# Substitutions in a minibinder against a phage tail terminator protein

Target, the phage tail terminator protein from Pseudoalteromonas: MVELTDNHLLASEPLKTALQAVPGIRHVQYLNELDELDQVQYTPTLFYLYFGDDISDKANAGASMQLKQTWLVVLVDRLGCEQSTGKLLTSTIRALAGKKTDMVGPWQRVNTPIKPRYTKGYGFFPLAFTSQFKMRGN

Starting design, a 69-residue minibinder: SERLRRELERLQEEKQRIMEEAEEELRQPASPGSRARLVDLAQRILDVLLRIYEVADAIAEEEAEEASQ

Computed backbone of the complex, before any changes:
């Protein structure tokens, strides 16, 4: 269990690196960063985003706590290539579920709190993963 | 068209505003309703991204039509 010291989003870089290694993914980007206009149509793309913490009741020691972070991972792909999209989803899940990314993990796939979105040309397929961390109160 | 490019810029600005709101929510101590607000914000971000992809496709289609004339 990795300790969060001075970077609450410490998992961001190991997560990005793991997503960049998924075969067939053209682009990986943190969701809240500004896109260059000429990159806005990249597919397949994986977006990722920190989605908050859950604090365990078992972490009631005053000097430390255990927390579970949720990270969202959203695949964007063109519609009409459903066999390809299915393989990309499987590859993305396999890259994280039950795996460590550098010193962070293992990741656990959980139910995503957000729904898929579709346009005429694109599908947005959300996934959610959690990992455990510890943190000192002082 | 210039209209579509301006719409794309407005959508990027809207995305930025929603993401700033989500970041502010995450900085606050957890409270009743925080999870539901984060879900709503994430859904709104994805809706804006969907529109961004649609507008970018419309720009690409216009440019292809102009090139073929």
């Amino acid at each position: 269990m990795v300790e969060l010291t001075d970077n609450h989003l410490l998992a961001s870089e190991p997560l990005k690196t793991a997503l960049q290694a998924v075969p067939g993914i053209r682009h990986v980007q943190y969701l809240n960063e500004l896109d260059e206009l000429d990159q806005v149509q990249y597919t397949p793309t994986l977006f990722y985003l920190y989605f908050g913490d859950d604090i365990s009741d078992k972490a009631n020691a005053g000097a430390s706590m255990q927390l579970k972070q949720t990270w969202l991972v959203v695949l964007v792909d063109r519609l009409g290539c459903e066999q390809s999209t299915g393989k990309l989803l499987t590859s993305t899940i396999r890259a994280l579920a039950g795996k460590k990314t550098d010193m962070v993990g293992p990741w656990q796939r959980v139910n995503t709190p957000i729904k898929p979105r579709y346009t005429k040309g694109y599908g947005f397929f959300p996934l959610a993963f959690t990992s455990q961390f510890k943190m000192r109160g002082n | 068209s210039e209209r579509l490019r301006r719409e794309l810029e407005r959508l990027q600005e809207e995305k930025q505003r929603i993401m700033e709101e989500a970041e502010e929510e995450l900085r606050q101590p957890a409270s009743p309703g925080s999870r539901a607000r984060l879900v709503d914000l994430a859904q709104r971000i994805l809706d804006v991204l969907l529109r961004i992809y649609e507008v970018a496709d419309a720009i690409a289609e216009e440019e292809a039509e102009e090139a073929s004339q």

In the starting complex, binder helix 1 ran along target residues Leu31 to Leu37 and reached target Tyr50. Helix 2 lay across a largely hydrophobic strand surface that included target Phe47, Phe51, Val76 and Phe124, and formed salt bridges with target Arg78 and Arg117. The effect of each substitution was inferred from a predicted complex, so structures and outcomes alike were computed, not measured.

## Trial 1: Gln12Phe

Gln12Phe improved predicted binding and was carried forward. In helix 1, the glutamine had only grazed the target, whereas phenylalanine packed against target Leu34, Asp35 and Glu36. Binder Lys15 also gained hydrogen bonds to this loop's backbone, suggesting that the broad ring helped seat the helix.

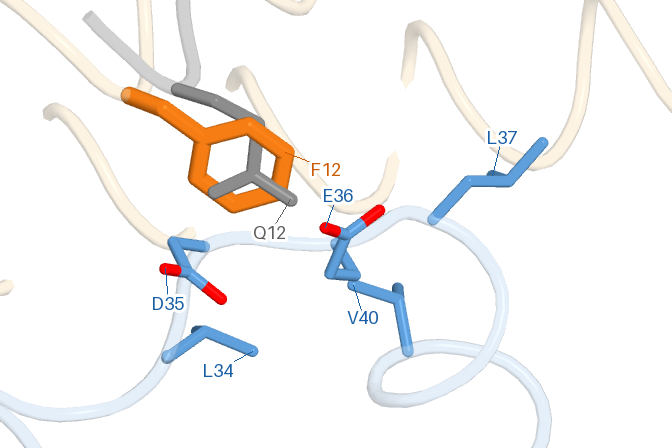
Gln12Phe, with the old side chain gray, the new one orange, and target Leu34 to Leu37 and Val40 blue. These views use one predicted model apiece and draw its polar contacts as dashes; a bond that most other predictions lack is treated as absent in the text.

## Trial 2: Gln16Ile + Leu46His + Asp47Gly

Gln16Ile + Leu46His + Asp47Gly ranked far worse than the best design so far. The variant could not be placed reliably. Losing the salt bridge from binder Asp47 to target Arg117, or putting a polar histidine where leucine had met target Phe124, may have contributed.

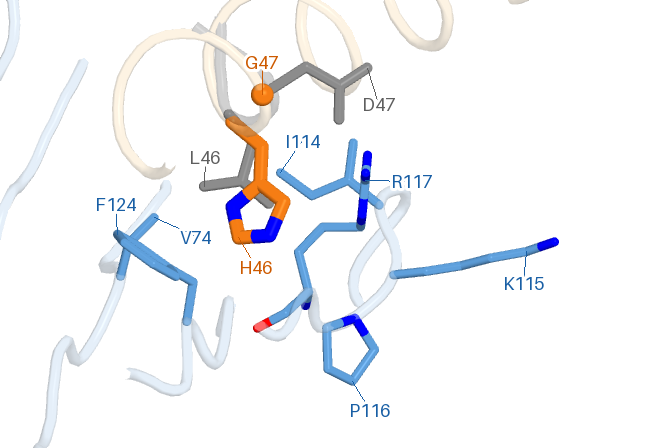
Leu46His and Asp47Gly, overlaid on the earlier pose near target Arg117 and Phe124.

## Trial 3: Glu54Asp

Glu54Asp left predicted binding unchanged and was not kept. Both acidic side chains rested against target Thr119, so length seemed to matter little at this helix 2 position.

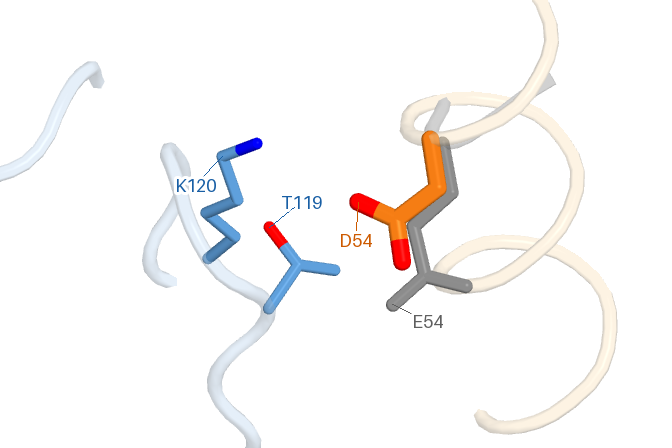
Glu54Asp beside target Thr119 and Lys120.

## Trial 4: Leu46Ile

Leu46Ile ranked about the same, and leucine stayed. Isoleucine kept the contact with target Arg117 and exchanged target Phe124 for Val74 and Ile114, apparently an even trade of hydrophobic partners.

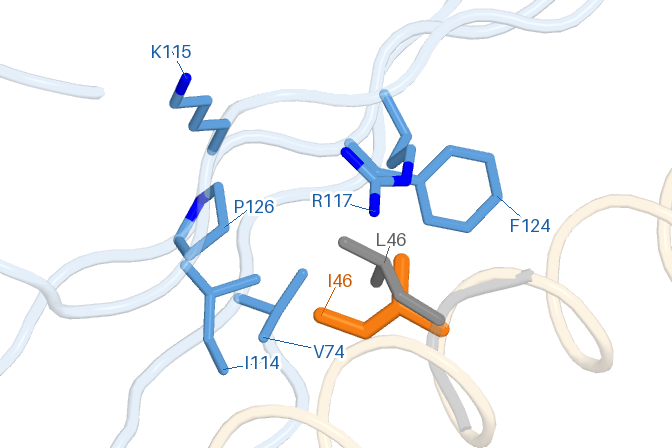
Leu46Ile among target Val74, Ile114, Arg117 and Phe124.

## Trial 5: Leu49Ile

Leu49Ile was expected neither to help nor to hurt and was set aside. This helix 2 residue still touched target Leu31 and Phe124, while target Leu34 replaced Phe47 as a similarly nonpolar neighbour.

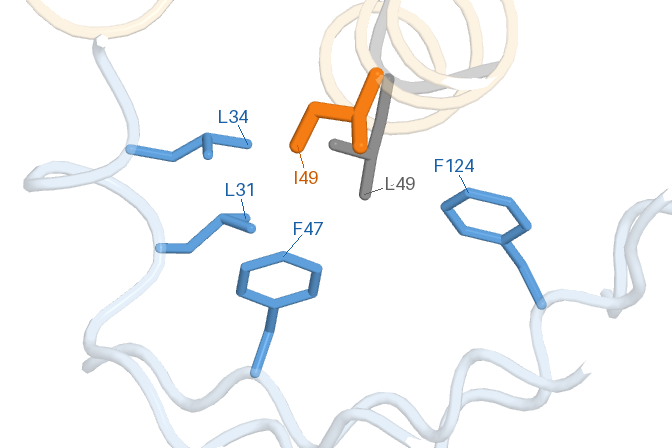
Leu49Ile with target Leu31, Leu34, Phe47 and Phe124.

## Trial 6: Lys15Thr + Glu23Ser + Ala42Ser + Ala56Gly

Lys15Thr + Glu23Ser + Ala42Ser + Ala56Gly gave a far poorer predicted binder. Binder positions 15 and 23 lost their hydrogen bonds to the target loop around Asn32, and position 56 lost target Val40. Serine at 42 retained alanine's contacts with target Phe51 and Ile114. The missing bonds and glycine's low helix propensity were plausible causes, though neither was isolated.

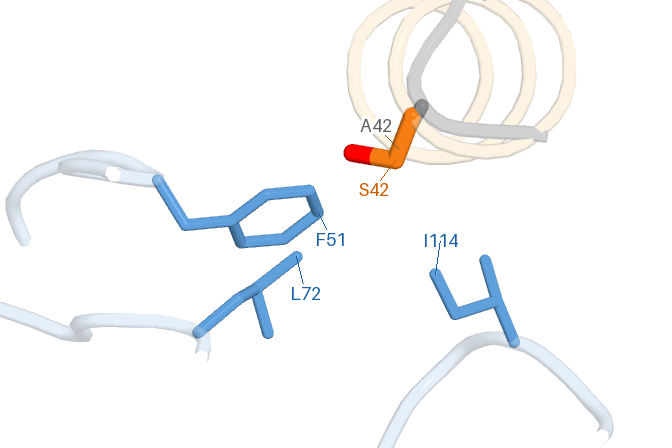
Ala42Ser near target Phe51, Leu72 and Ile114.

## Trial 7: Ile52Tyr

With Ile52Tyr, predicted binding was greatly reduced. Isoleucine in helix 2 had only brushed target Val40, while tyrosine packed against target Leu37 and Gln41 and hydrogen-bonded to the nearby backbone. These added contacts did not explain the decline.

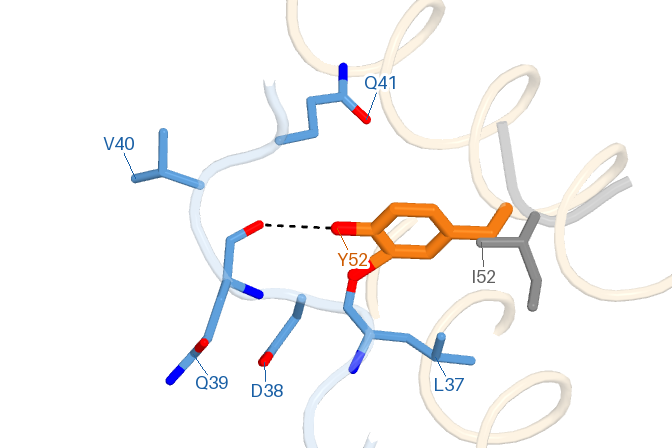
Ile52Tyr beside target Leu37 to Gln41.

## Trial 8: Glu23Arg + Arg35Phe + Leu38Arg + Leu50Tyr

Glu23Arg + Arg35Phe + Leu38Arg + Leu50Tyr ranked level with the best design so far and was not adopted. Binder position 23 lost its hydrogen bond to target Asn32, and position 35 traded a salt bridge with target Asp54 for packing against target Phe51 and Pro113. Binder Arg38 bonded to the backbone of target Asp53, and the new tyrosine kept most of leucine's partners. Gains and losses may have cancelled.

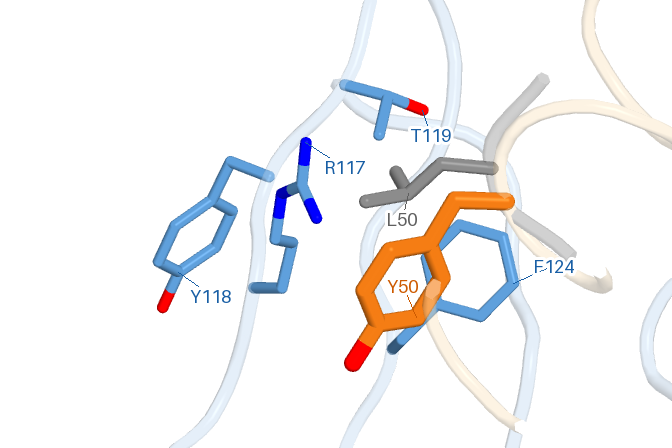
Leu50Tyr with target Arg117, Thr119 and Phe124.

## Trial 9: Phe12Glu

Phe12Glu was expected to hurt. Glutamate made no lasting contact, and binder Lys15 lost the hydrogen bonds gained with phenylalanine. A negative charge probably suited the neighbourhood of target Asp35 and Glu36 poorly.

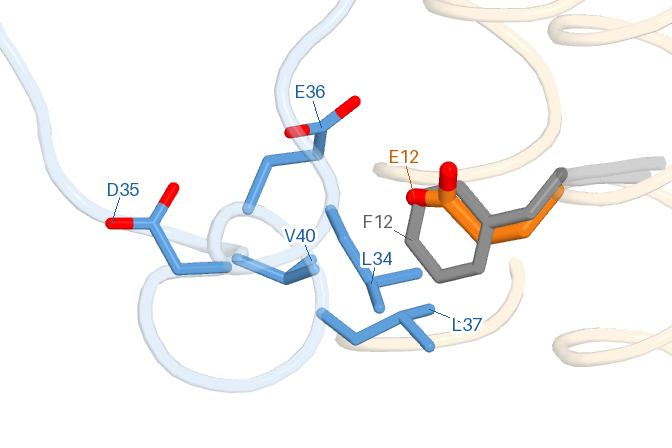
Phe12Glu near target Leu34, Asp35 and Glu36.

## Trial 10: Phe12Ile

Phe12Ile ranked worse, so phenylalanine remained. Isoleucine touched target Leu37 instead of Leu34 to Glu36, and binder Lys15 again lost hydrogen bonds. Hydrophobicity alone appeared unable to replace the ring's flat face.

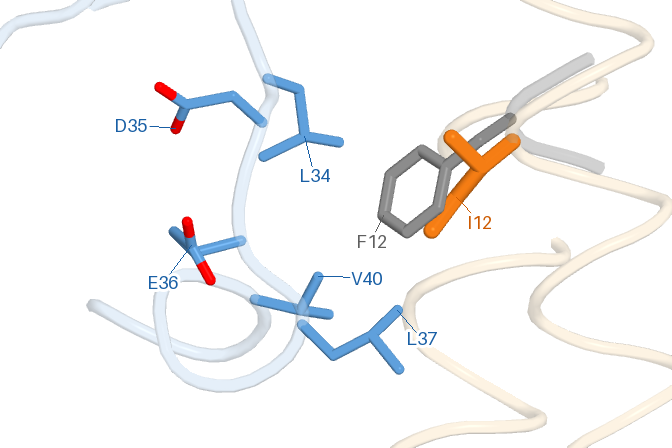
Phe12Ile near target Leu34 to Leu37.

## Trial 11: Asp47Glu

Asp47Glu made no appreciable difference to predicted binding, and aspartate was retained. Either acid formed the salt bridge from helix 2 to target Arg117, whose flexible side chain presumably accommodated both lengths.

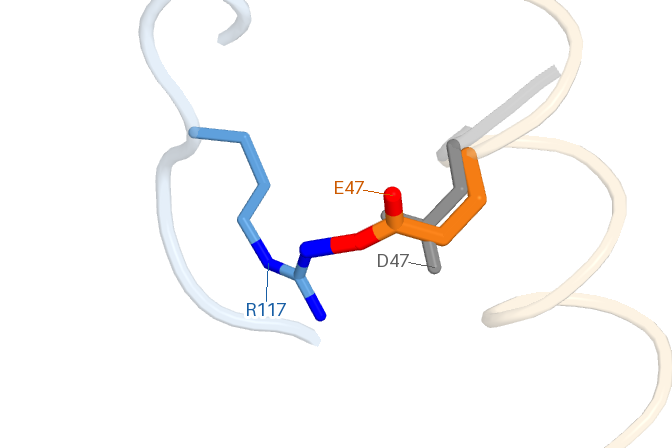
Asp47Glu beside target Arg117.

## Trial 12: Lys15Asn + Met19Leu + Ala22Leu + Tyr53His

Lys15Asn + Met19Leu + Ala22Leu + Tyr53His produced a better predicted binder, which became the best design so far. Binder Leu22 reached target Phe51, where alanine had made no stable contact, and binder Leu19 added packing against target Leu31. Asparagine at 15 kept only the backbone hydrogen bond to target Leu31, while histidine at 53 preserved tyrosine's partners. The added nonpolar packing from helix 1 may have been responsible, but no substitution was tested alone.

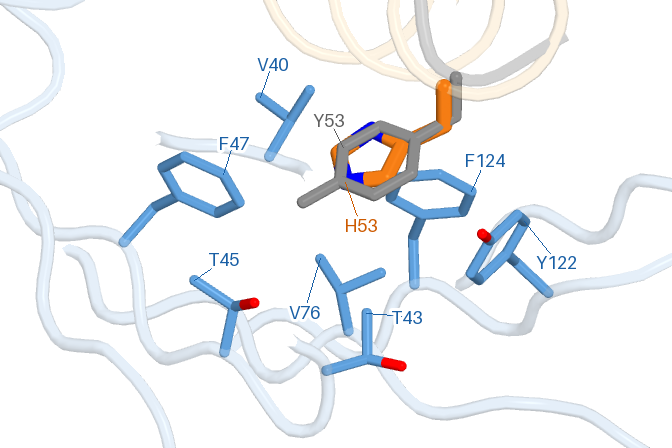
Tyr53His among target Val40, Phe47, Val76, Tyr122 and Phe124.

## Trial 13: Leu50Val

Leu50Val ranked better and was kept. Valine in helix 2 maintained contact with target Thr119 and Phe124 and added Arg117, although binder Leu46 lost target Val74. The compact, β-branched side chain may have fitted this surface more closely.

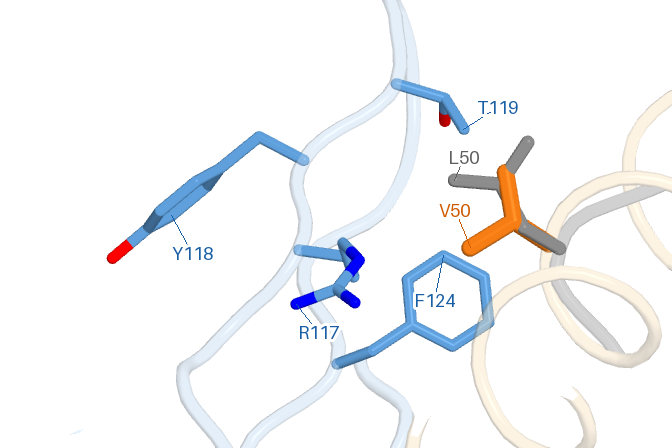
Leu50Val with target Arg117, Thr119 and Phe124.

## Trial 14: Phe12His + Gln43Ser + Ile45Val

Phe12His + Gln43Ser + Ile45Val sharply reduced predicted binding. Histidine only skimmed target Leu34 and Asp35, and binder Asn15 lost its hydrogen bond. Serine exchanged packing against target Ile114 for a backbone hydrogen bond with target Arg117, while valine still met target Leu31. Weaker loop packing was a likely but unisolated cause.

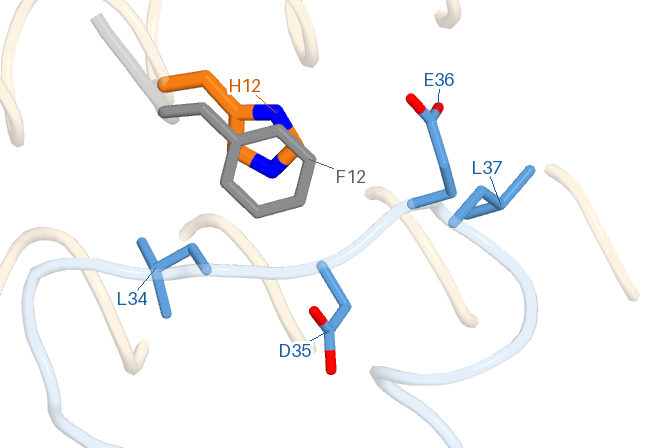
Phe12His beside target Leu34 to Leu37.

## Trial 15: Phe12Gln

Phe12Gln, a return to the starting residue, ranked far worse. Glutamine made only glancing contact with target Leu34 to Leu37. Binder Leu22 also lost target Phe51 and binder Leu26 lost target Gly52, suggesting that phenylalanine influenced how the rest of helix 1 lay.

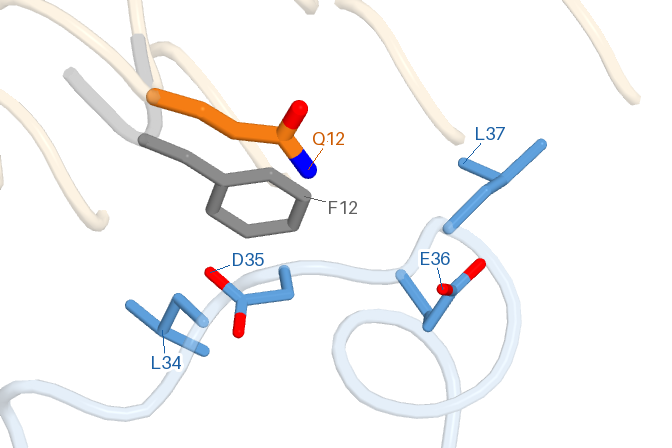
Phe12Gln beside target Leu34 to Leu37.

## Trial 16: Gln43Asn

After Gln43Asn, predicted binding was unchanged, and the variant was set aside. Asparagine in helix 2 stayed against target Ile114 and added a hydrogen bond to target Arg117. Packing lost elsewhere, against target Pro113 and Phe124, may have offset it.

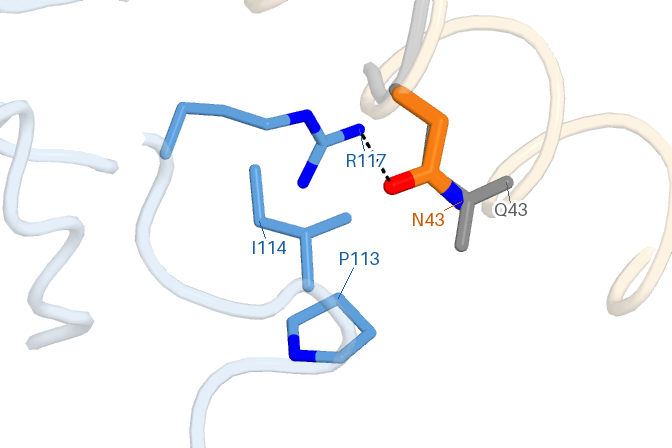
Gln43Asn with target Pro113, Ile114 and Arg117.

## Trial 17: Leu8Ala + Leu22Trp + Leu26Met + Glu54Asn

Leu8Ala + Leu22Trp + Leu26Met + Glu54Asn was a poorer predicted binder. Tryptophan added contact with target Leu49 and a hydrogen bond to the target Phe51 backbone, and methionine exchanged target Phe51 for Asp53. Positions 8 and 54 kept their partners. However, binder Glu23, Ile45 and Val50 each lost a contact, perhaps because the bulky indole shifted the helices.

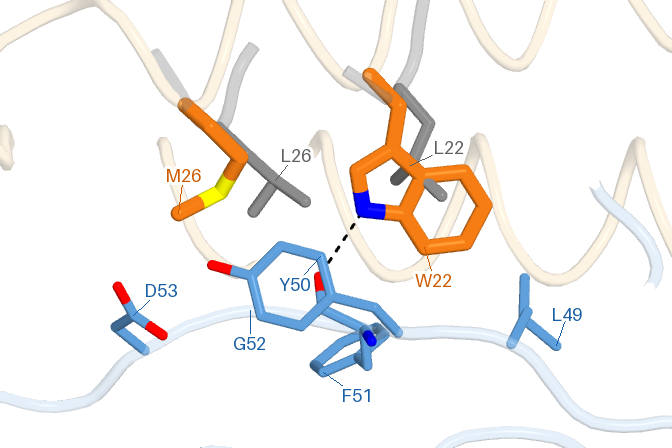
Leu26Met and Leu22Trp along target Leu49 to Asp53.

## Trial 18: Leu26Asn + Gln43Asn + Val50Ile

Leu26Asn + Gln43Asn + Val50Ile was expected to help, and all three were carried forward. Like leucine, binder Asn26 lay against target Tyr50 and Gly52, but its amide also hydrogen-bonded to the backbone of target Phe51 and Asp53, chemistry suited to an exposed strand. Positions 43 and 50 kept their partners. Gln43Asn alone had been neutral, which pointed to the other two without separating them.

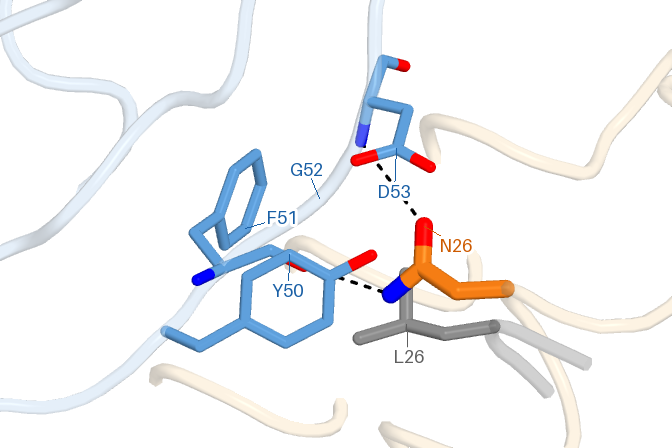
Leu26Asn along target Tyr50 to Asp53.

## Trial 19: Leu8Lys + Phe12His + Asn43Ser

Leu8Lys + Phe12His + Asn43Ser ranked far worse than the best design so far. Lysine still touched target Leu37, and histidine bonded to the target Leu34 backbone but lost target Glu36. Serine scarcely reached target Ile114. Binder Leu19 and Leu22 also lost packing, which the new contacts apparently failed to offset.

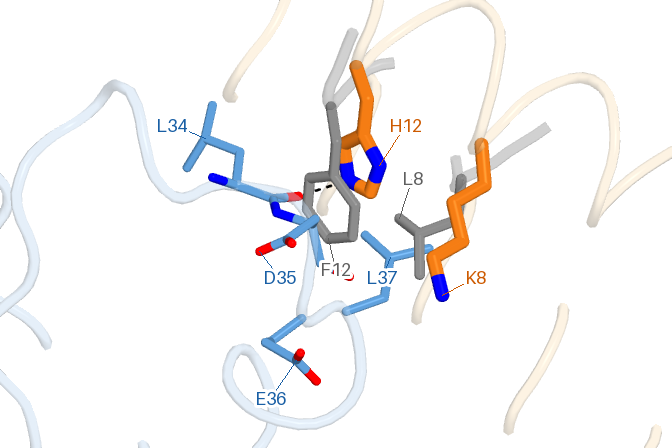
Phe12His and Leu8Lys near target Leu34 to Leu37.

## The resulting design

The best design overall came from trial 18 and ranked far better than the start. It carried Gln12Phe + Lys15Asn + Met19Leu + Ala22Leu + Leu26Asn + Gln43Asn + Leu50Ile + Tyr53His, and its interface was predicted with confidence.

Final sequence: SERLRRELERLFEENQRILEELEEENRQPASPGSRARLVDLANRILDVLIRIHEVADAIAEEEAEEASQ

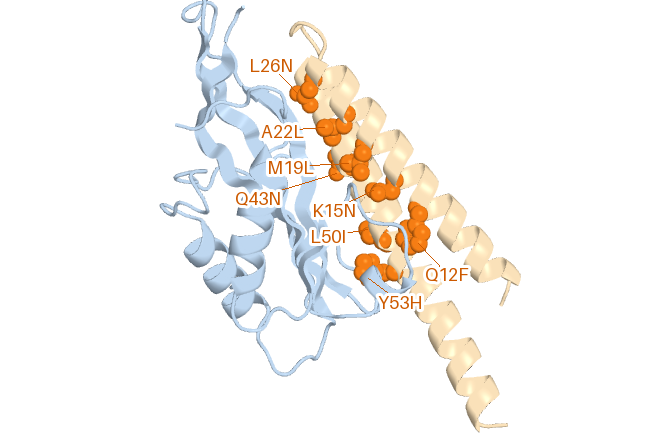
The final complex, with the target pale blue, the binder pale orange and side chains that differ from the start as orange spheres.

## What the predictions favored

The clearest preference was for phenylalanine at binder position 12, against target Leu34 to Glu36. Glutamine, glutamate and isoleucine each ranked worse, as did both combinations containing histidine there. Further along helix 1, the predictions favored leucines at 19 and 22 and hydrogen-bond donors at 15 and 26 facing the target backbone, although this evidence came from combined substitutions.

On helix 2, the favored designs placed aliphatic residues at 46, 49 and 50 around target Phe124, with a β-branched side chain at 50. They retained a ring at 53 against target Phe47 and Tyr122, and acids at 47 and 57 opposite target Arg117 and Arg78, though position 57 was never varied. Conservative exchanges at 43, 46, 47, 49 and 54 were neutral.

The predictions disfavored tyrosine at 52, along with combinations that introduced glycine into helix 2 while removing hydrogen bonds to the target loop or the salt bridge to target Arg117. Larger side chains with extra contacts did not reliably improve predicted binding.